Designing a Minibinder Against KstR

The target is KstR, an HTH-type transcriptional repressor from Eubacteriales.

Target sequence: MSRIIDNPRELILSKSKEILYNEGYSALNMRNVAKACQIALGTIYNYFPTKKELVMEMMIDYWKKYFLILDSIKHSDGDLYYKLEKIFNELSNFIKTFKEVWLKPELCDTSEFIQSGLEKQYLYMSELIRIIENILSSDTYYTNSELNKRLSSNEIASFIVVNFISMIQMPFFKYESFEKLLKAFLK

Starting binder sequence: EFSNKELIEISASFIRSAGESLLENSGGKLSPEAKEFAENLIKLADKLLEIVAEDDDEDDEDRERARS

Here is the predicted structure of the unmutated complex.
Amino acid sequence: MSRIIDNPRELILSKSKEILYNEGYSALNMRNVAKACQIALGTIYNYFPTKKELVMEMMIDYWKKYFLILDSIKHSDGDLYYKLEKIFNELSNFIKTFKEVWLKPELCDTSEFIQSGLEKQYLYMSELIRIIENILSSDTYYTNSELNKRLSSNEIASFIVVNFISMIQMPFFKYESFEKLLKAFLK
Amino acid sequence: EFSNKELIEISASFIRSAGESLLENSGGKLSPEAKEFAENLIKLADKLLEIVAEDDDEDDEDRERARS
């Protein structure tokens, strides 16, 4: 007798994430996932026909949950600079985990994956820029700045995002130095 | 240590490189929206350099006024 599970797709994704993060890609197989979920192997295949499809959906879920965290920061209490530092720290953690878990040769073996990665880079940068743009537009001191008369909120958000990514990938200068620059720049 | 002008110039270099990398790595296969995004980053790099150049002119004017 099969058990009733409220959201089998979410359970499968959650348990697969635990296996991948704790035991690595070689431990992620459909039989281990079925055991961890306490459901039949055939049921796993009904939701995810292949391991590659499961891994792709796990990556999509990873990005979705990251942006939920950023949306939470956007809506939190705190000024512009508090929110920007929290976003930078979350982006640093996200990129580190992405490199350690998701940028593996076993996962990146097709031209379709490479082409999809370039379009995903654009989409993810654009979404991060929109979140920061909304934070900027909600800040009264920023909206009255002289710089906002010369650069749009989108352009300033783009400046911030590219510098965040650059500092994480090549830590040329400390976040504190960038924050001091930004405070002077937005004055 | 870098001055604010130098940091903005370095930042403009990063932004230009990001836009150019998106265009080069696509092999011409970017959507029109992604291509426009990349081109707008390159334009932003130019705007940042213009702003920094104008601030230098303003600083020189302030020094002349303080001398008088």
């Amino acid at each position: 007798m099969s058990r009733i599970i409220d959201n089998p797709r979410e359970l499968i994704l959650s348990k697969s994430k635990e296996i991948l993060y704790n035991e690595g890609y070689s431990a992620l197989n459909m039989r281990n996932v079925a055991k961890a979920c306490q459901i039949a192997l055939g049921t796993i295949y009904n939701y995810f026909p292949t391991k590659k499809e499961l891994v792709m959906e796990m990556m999509i879920d990873y990005w979705k949950k990251y942006f939920l965290i950023l949306d939470s920061i956007k809506h939190s209490d705190g000024d512009l600079y508090y929110k920007l530092e929290k976003i930078f720290n979350e982006l640093s953690n996200f990129i580190k985990t992405f490199k350690e878990v998701w940028l593996k040769p076993e996962l990146c073996d097709t031209s379709e994956f490479i082409q999809s990665g370039l379009e995903k880079q654009y989409l993810y940068m654009s979404e991060l820029i929109r979140i920061i743009e909304n934070i900027l537009s909600s800040d009264t001191y920023y909206t009255n700045s002289e710089l906002n008369k010369r650069l749009s909120s989108n352009e300033i958000a783009s400046f911030i995002v590219v510098n965040f990514i650059s500092m994480i990938q090549m830590p040329f200068f400390k976040y504190e130095s960038f924050e001091k620059l930004l405070k002077a720049f937005l004055k | 240590e870098f001055s604010n002008k130098e940091l903005i110039e370095i930042s403009a270099s990063f932004i230009r490189s990001a836009g150019e990398s998106l265009l080069e790595n696509s092999g011409g296969k970017l959507s029109p929206e992604a291509k426009e995004f990349a081109e707008n980053l390159i334009k932003l790099a130019d705007k940042l350099l213009e702003i920094v150049a104008e601030d230098d002119d303003e600083d020189d004017e302030d020094r002349e006024r303080a001398r008088s």

Every structure and every effect on binding described here is calculated; none has been measured in a laboratory.

The first round takes the starting design as the template and applies S31H + L48R. Binder Ser31, in the loop between the first two helices, makes a backbone hydrogen bond to target Glu119. Binder Leu48, on helix 2, rests against target Phe159 and Phe185. What happens when the first gains a ring and the second a positive charge?

Result: The pair is predicted to impair binding severely, so the template stays as it is. The model no longer places the binder reliably, which leaves no new contacts to read. A likely reason is that charged Arg48 suits the greasy surface of Phe159 and Phe185 poorly, though His31 may share the blame.

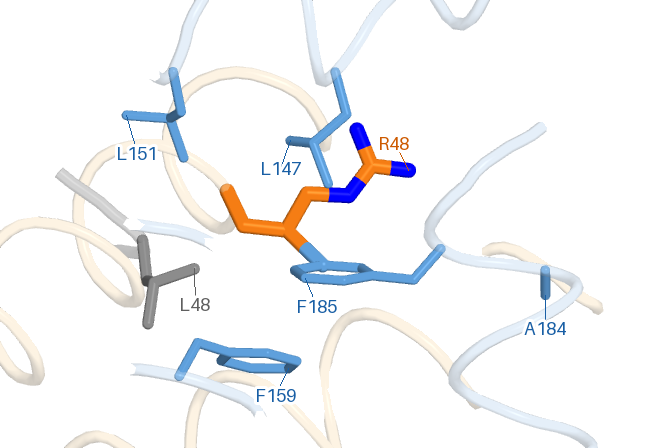
The L48R edit, with the old side chain in gray, the new one in orange and target residues including Phe159, Ala184 and Phe185 in blue. Here and below, any dashes link polar atoms that lie close in one sampled model; the text counts only contacts that most of the models share.

The next round tries N4Y + K47E. Binder Asn4, early in helix 1, touches target Leu181. Binder Lys47, on helix 2, lies against Leu151 and Glu155 of the target and forms a salt bridge with Glu155. Can the binder take an aromatic ring at one site and a reversed charge at the other?

Result: Binding is predicted to be impaired by a wide margin, and the template is kept. Again no trustworthy placement emerges. The reversed charge is the likelier suspect, since Glu47 would face Glu155 with like charge, but this round cannot clear Tyr4.

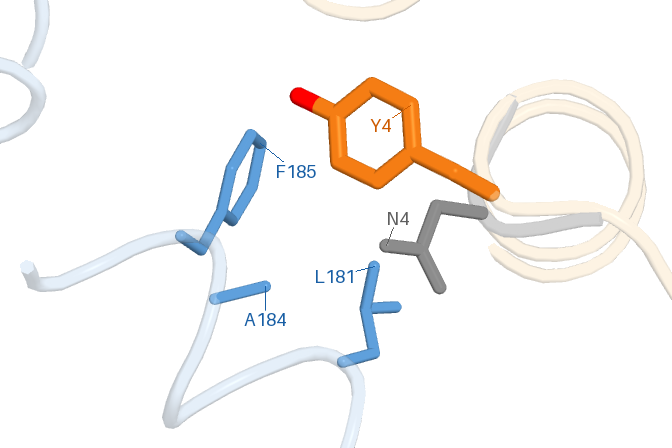
The N4Y edit, shown with target residues Leu181, Ala184 and Phe185.

Now consider L22M + D55I + R67D. Binder Leu22, late in helix 1, only grazes target Gln121. Asp55, in a loop, makes slight contact with target Arg150, and Arg67, on helix 3, has no lasting contact with the target. Do changes at such lightly engaged sites matter?

Result: This trio is predicted to improve binding, and all three edits enter the template. Met22 now brushes Tyr122, while Ile55 and Asp67 hold nothing steadily on the target. Elsewhere, binder Phe14 gains Phe172 and binder Leu48 loses Phe185. These contacts do not clearly explain the gain, and no single edit can claim it.

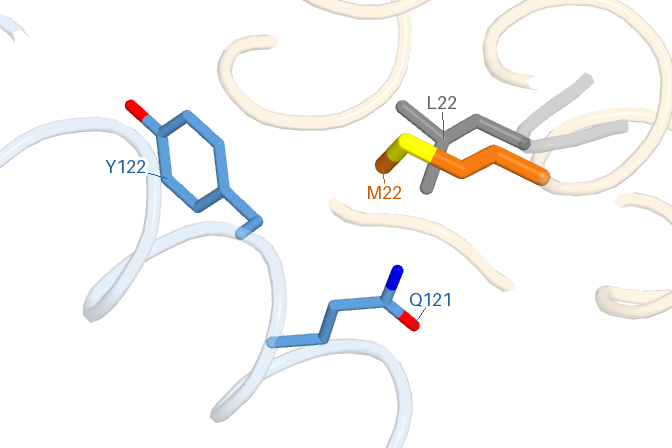
The L22M edit, shown with target residues Gln121 and Tyr122.

The following round makes N4W + L44N. Binder Asn4 still touches target Leu181. Binder Leu44, on helix 2, sits against Glu155, Ser158 and Phe159 of the target. What follows from a large aromatic at position 4 and a polar amide at position 44?

Result: The outcome is a large predicted loss of binding, and the edits are dropped. The modelled complex is too uncertain to show what either new residue touches. Asn44 plausibly gives up nonpolar contact with Phe159, but Trp4 changes at the same time and could also contribute.

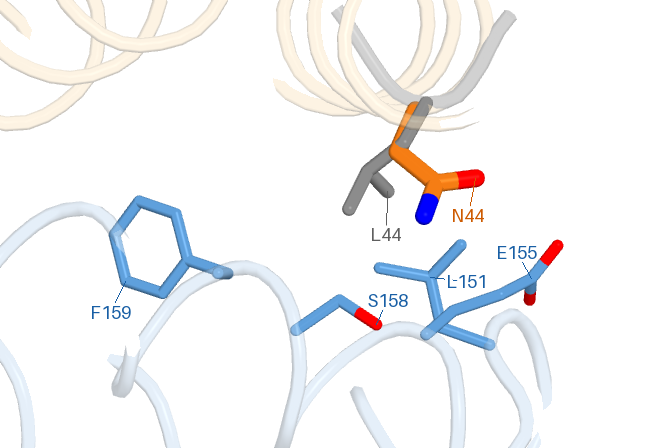
The L44N edit, shown with target residues Leu151, Glu155, Ser158 and Phe159.

What if three sites change together, as M22F + F37W + L44Q? Binder Met22 lightly touches target Tyr122. Binder Phe37, on helix 2, nestles among Tyr122, Met125 and Ile129, and Leu44 keeps its place by Glu155, Ser158 and Phe159.

Result: Together the three are predicted to impair binding strongly, leaving the template unchanged. No dependable arrangement is found. Trp37 may be too large for the space Phe37 fills, and Gln44 is polar where Leu44 was not; the round does not separate these possibilities from an effect of Phe22.

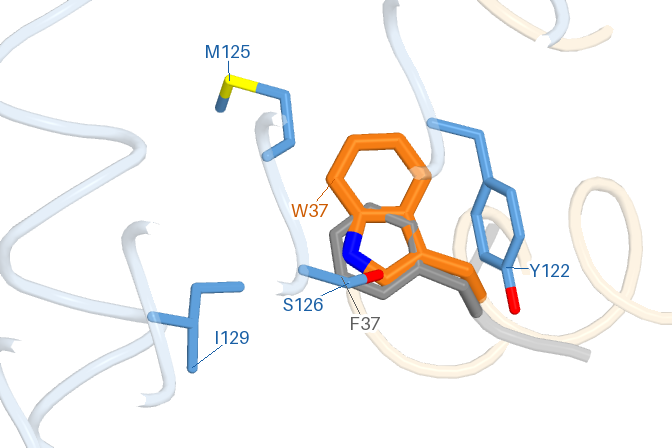
The F37W edit, shown with target residues Tyr122, Met125, Ser126 and Ile129.

A gentler pair comes next: N25Q + I51M. Binder Asn25, near the end of helix 1, grazes target Leu118. Binder Ile51, on helix 2, lies against Arg150 and Leu151. Does it matter if each side chain is swapped for one of similar character?

Result: Hardly at all; the pair is predicted neither to improve nor to impair binding noticeably, and the template keeps Asn25 and Ile51. Gln25 still grazes Leu118, and Met51 still covers Arg150 and Leu151. Keeping an amide at one site and a nonpolar side chain at the other probably accounts for the small effect.

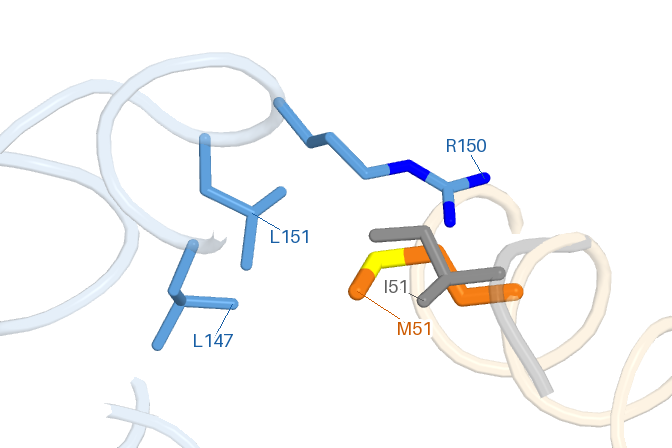
The I51M edit, shown with target residues Leu147, Arg150 and Leu151.

The next question concerns F14M + L44Y. Binder Phe14, in the middle of helix 1, contacts target Ser166, Phe172 and Phe173. Leu44 still meets Glu155, Ser158 and Phe159. Can a flexible thioether stand in for one ring while a new ring replaces leucine?

Result: The exchange is predicted to impair binding greatly, and the template holds. The calculation gives no firm position for either residue. Met14 lacks the aromatic ring that Phe14 offers to two target phenylalanines, and Tyr44 is bulkier than leucine; either could be responsible.

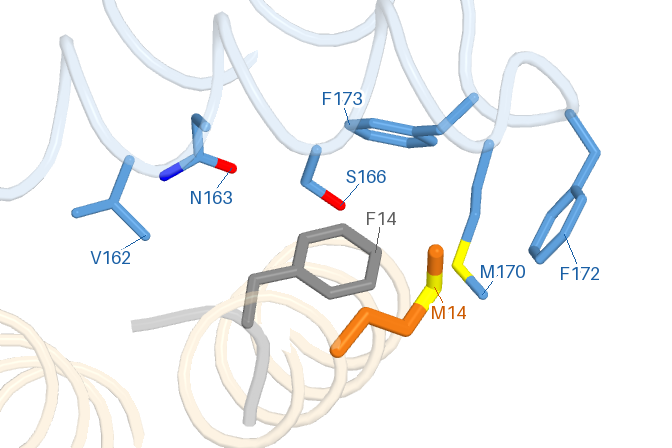
The F14M edit, shown with target residues including Ser166, Phe172 and Phe173.

In S11F + F14W + L44Q, two neighboring sites on helix 1 grow larger while helix 2 becomes more polar. Binder Ser11 touches target Phe159 and hydrogen bonds to Asn163. Phe14 and Leu44 have the contacts just described. Is extra aromatic surface enough to compensate?

Result: No; a steep drop in binding is predicted, and none of the three is carried forward. The new contacts cannot be resolved. Phe11 cannot replace the hydrogen bond of Ser11's hydroxyl, and the added bulk may not fit, but Gln44 is an equally open explanation.

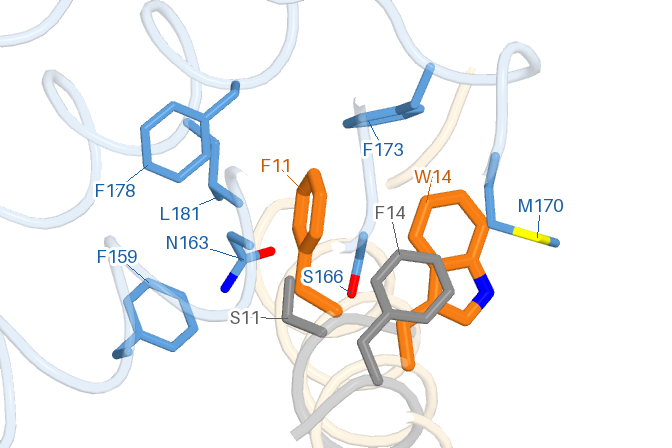
The S11F and F14W edits, shown with target residues including Phe159, Asn163, Ser166 and Phe173.

The round after that pairs L30Q + L44S. Binder Leu30, in the loop after helix 1, makes marginal contact with target Leu118 and Glu119. Leu44 again faces Glu155, Ser158 and Phe159. How does the interface respond when both leucines give way to polar residues?

Result: Binding is predicted to suffer heavily, and both leucines remain in the template. The model offers no clear view of the altered interface. Ser44 is small as well as polar and would probably cover less of Phe159, although Gln30 has not been tested apart from it.

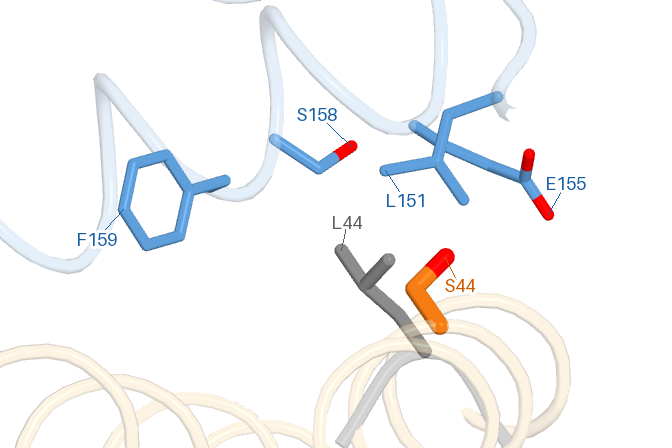
The L44S edit, shown with target residues Leu151, Glu155, Ser158 and Phe159.

Consider next I8L + E33K. Binder Ile8, on helix 1, touches target Leu181 and Phe185. Binder Glu33, at the start of helix 2, lies against target Tyr122. What does a change of branching at one site, with a reversal of charge at the other, bring?

Result: The two edits are predicted to improve binding, and the template now carries Leu8 and Lys33. Leu8 shifts its contact to Phe159, while Lys33 stays on Tyr122. Binder Lys29 also gains Gln115, and Ile55 gains Phe185. The extra contacts may help, but the contributions of the two edits remain unseparated.

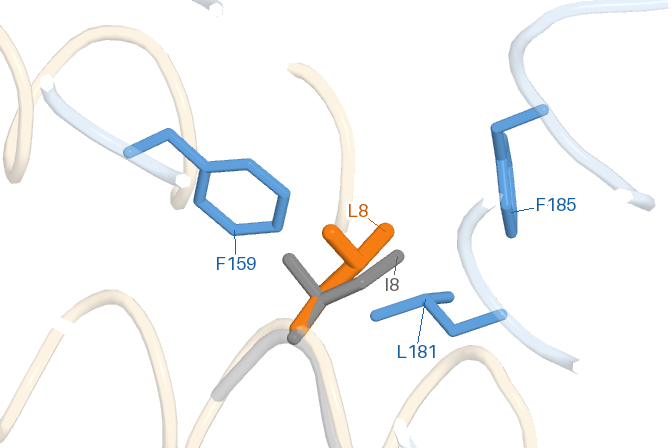
The I8L edit, shown with target residues Phe159, Leu181 and Phe185.

What if the same positions are partly turned back, with L8I + M22L? In the template, binder Leu8 sits on target Phe159, and binder Met22 lightly touches Leu118, Gln121 and Tyr122.

Result: This reversal is predicted to impair binding, so Leu8 and Met22 stay. Ile8 returns to Leu181 and Phe185, and Leu22 now grazes only Leu118. Binder Phe14 loses Phe173, and Leu30 loses Leu118. The lost contacts fit the weaker prediction, without showing which edit matters more.

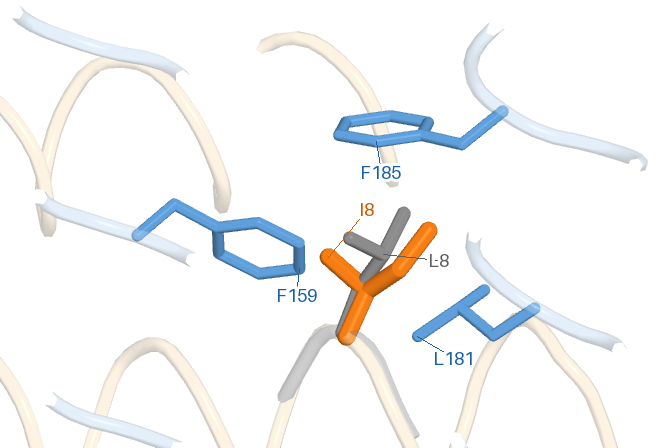
The L8I edit, shown with target residues Phe159, Leu181 and Phe185.

Tyrosine returns at position 4 in N4Y + I15V, this time without a change at Lys47. Binder Asn4 contacts target Leu181 and Phe185; binder Ile15, on helix 1, contacts Phe159 and Val162. What do a larger ring and a slightly smaller aliphatic side chain do here?

Result: The combination is predicted to improve binding, and both edits join the template. Tyr4 keeps Leu181 and Phe185 and adds Ala184, while Val15 keeps both of its partners. Ser11 gains a backbone hydrogen bond to Asn163, Ala18 gains Val162 and Leu48 gains Phe185; Leu44 loses Leu151 and Ile55 loses Phe185. Tyr4's broader nonpolar contact is a plausible contributor, though Val15 arrived with it.

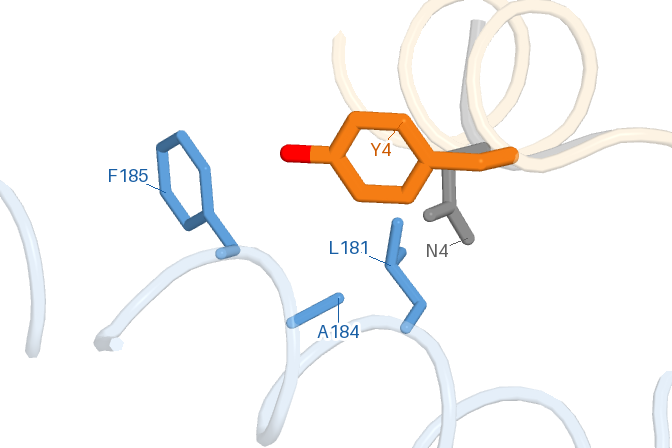
The N4Y edit, shown with target residues Leu181, Ala184 and Phe185.

How much room is there around the middle of the interface? S11I + V15I + L48F probes this. Binder Ser11 touches target Phe159 and hydrogen bonds to Asn163 through both backbone and side chain. Val15 meets Phe159 and Val162, and Leu48 meets Phe159 and Phe185.

Result: The trio is predicted to impair binding drastically, and the template is retained. No credible set of new contacts is available. Ile15 was present in earlier templates, so suspicion leans toward the other two: Ile11 cannot make the side-chain hydrogen bond, and Phe48 is larger than leucine.

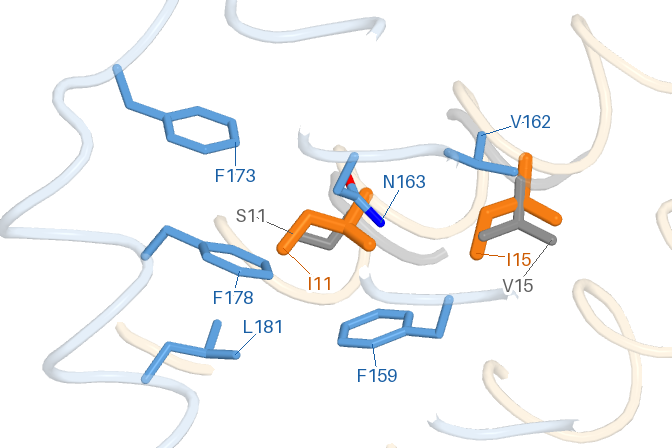
The S11I and V15I edits, shown with target residues including Phe159, Val162 and Asn163.

With M22F + L48Y, two more side chains become aromatic. Binder Met22 grazes target Gln121 and Tyr122, and Leu48 sits on Phe159 and Phe185. Will more ring surface mean a better interface?

Result: Far from it: a large loss of binding is predicted, and the edits are set aside. Yet Phe22 settles against Gln121, Tyr122 and Met125, and Tyr48 keeps Phe159 and Phe185. Binder Phe2 gains Phe172 and Ile55 gains Phe185, but Leu7 loses Leu181, Leu8 loses Phe159 and Ala18 loses Val162. The added bulk may disturb these helix 1 contacts.

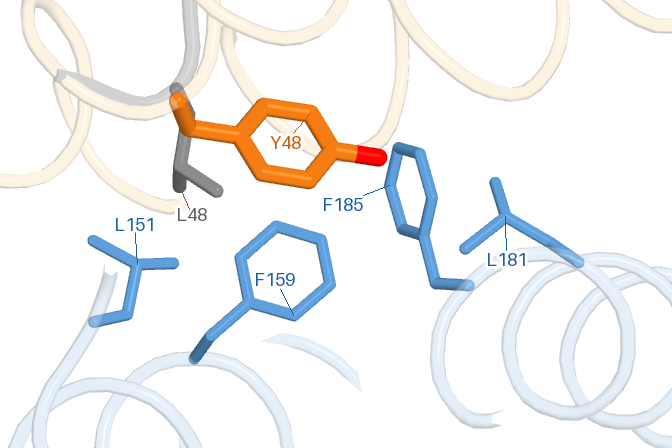
The L48Y edit, shown with target residues Leu151, Phe159, Leu181 and Phe185.

One round introduces S11D + E54D. Binder Ser11 has its contact with target Phe159 and its two kinds of hydrogen bond to Asn163. Binder Glu54, at the end of helix 2, forms a salt bridge with Arg150. Can an acid replace the hydroxyl, and a shorter acid the longer one?

Result: Binding is predicted to be impaired by a large margin, and the template stands. Asp11 touches Phe159, Asn163 and Phe178 and keeps the backbone hydrogen bond, but the side-chain one is gone. Asp54 keeps its salt bridge, and Tyr4 gains Lys180. A negative charge beside two phenylalanines is a plausible problem, though the contacts alone do not account for so large a drop.

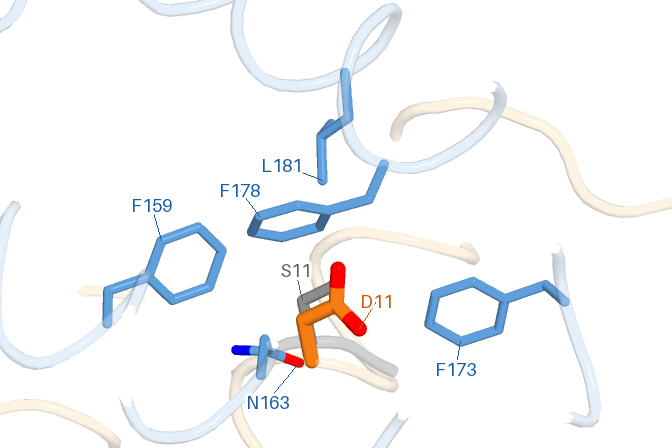
The S11D edit, shown with target residues including Phe159, Asn163 and Phe178.

The best design overall is therefore the template left by N4Y + I15V. It carries N4Y + I8L + I15V + L22M + E33K + D55I + R67D relative to the start, and is predicted to bind far better.

Final binder sequence: EFSYKELLEISASFVRSAGESMLENSGGKLSPKAKEFAENLIKLADKLLEIVAEIDDEDDEDRERADS

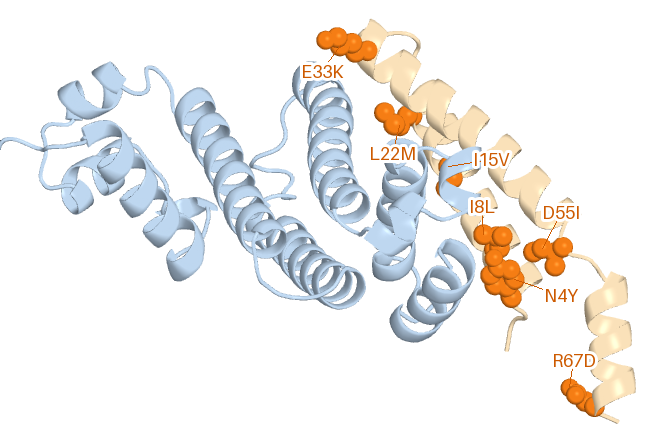
The whole final complex, with the target in pale blue, the binder in pale orange and the side chains that differ from the start as orange spheres.

What does this target want from a binder? The predictions favor a nonpolar face on two helices, framed by a few polar and charged contacts. On helix 1, Leu7, Leu8, Phe14, Val15 and Ala18 supply that face, with Tyr4 extending it over Leu181, Ala184 and Phe185 of the target. Position 15 appears to accept isoleucine or valine. Phe14 looks worth keeping, since both rounds that replace it fare badly, though always alongside other edits.

On helix 2, Phe37, Leu41, Leu44, Leu48 and Ile51 continue the nonpolar surface. Leucine is the safest choice at 44: asparagine, glutamine, serine and tyrosine all appear in strongly impaired combinations. The same holds at 48 for arginine, phenylalanine and tyrosine. Position 51 seems more forgiving, as methionine changes little.

Polar contacts need matching too. Ser11 pairs a small side chain with hydrogen bonds to Asn163, and phenylalanine, isoleucine and aspartate there all accompany large losses. Lys47 suits Glu155, and Glu54 suits Arg150; reversing the charge at 47 is best avoided. Ser31 reaches Glu119, and Lys33 lies on Tyr122.

Most edits came in groups, so these are preferences rather than proven rules. The predictions favor keeping leucine-sized side chains at the center of helix 2, keeping position 11 small and uncharged, and adding aromatic bulk only where there is room, as Tyr4 appears to find.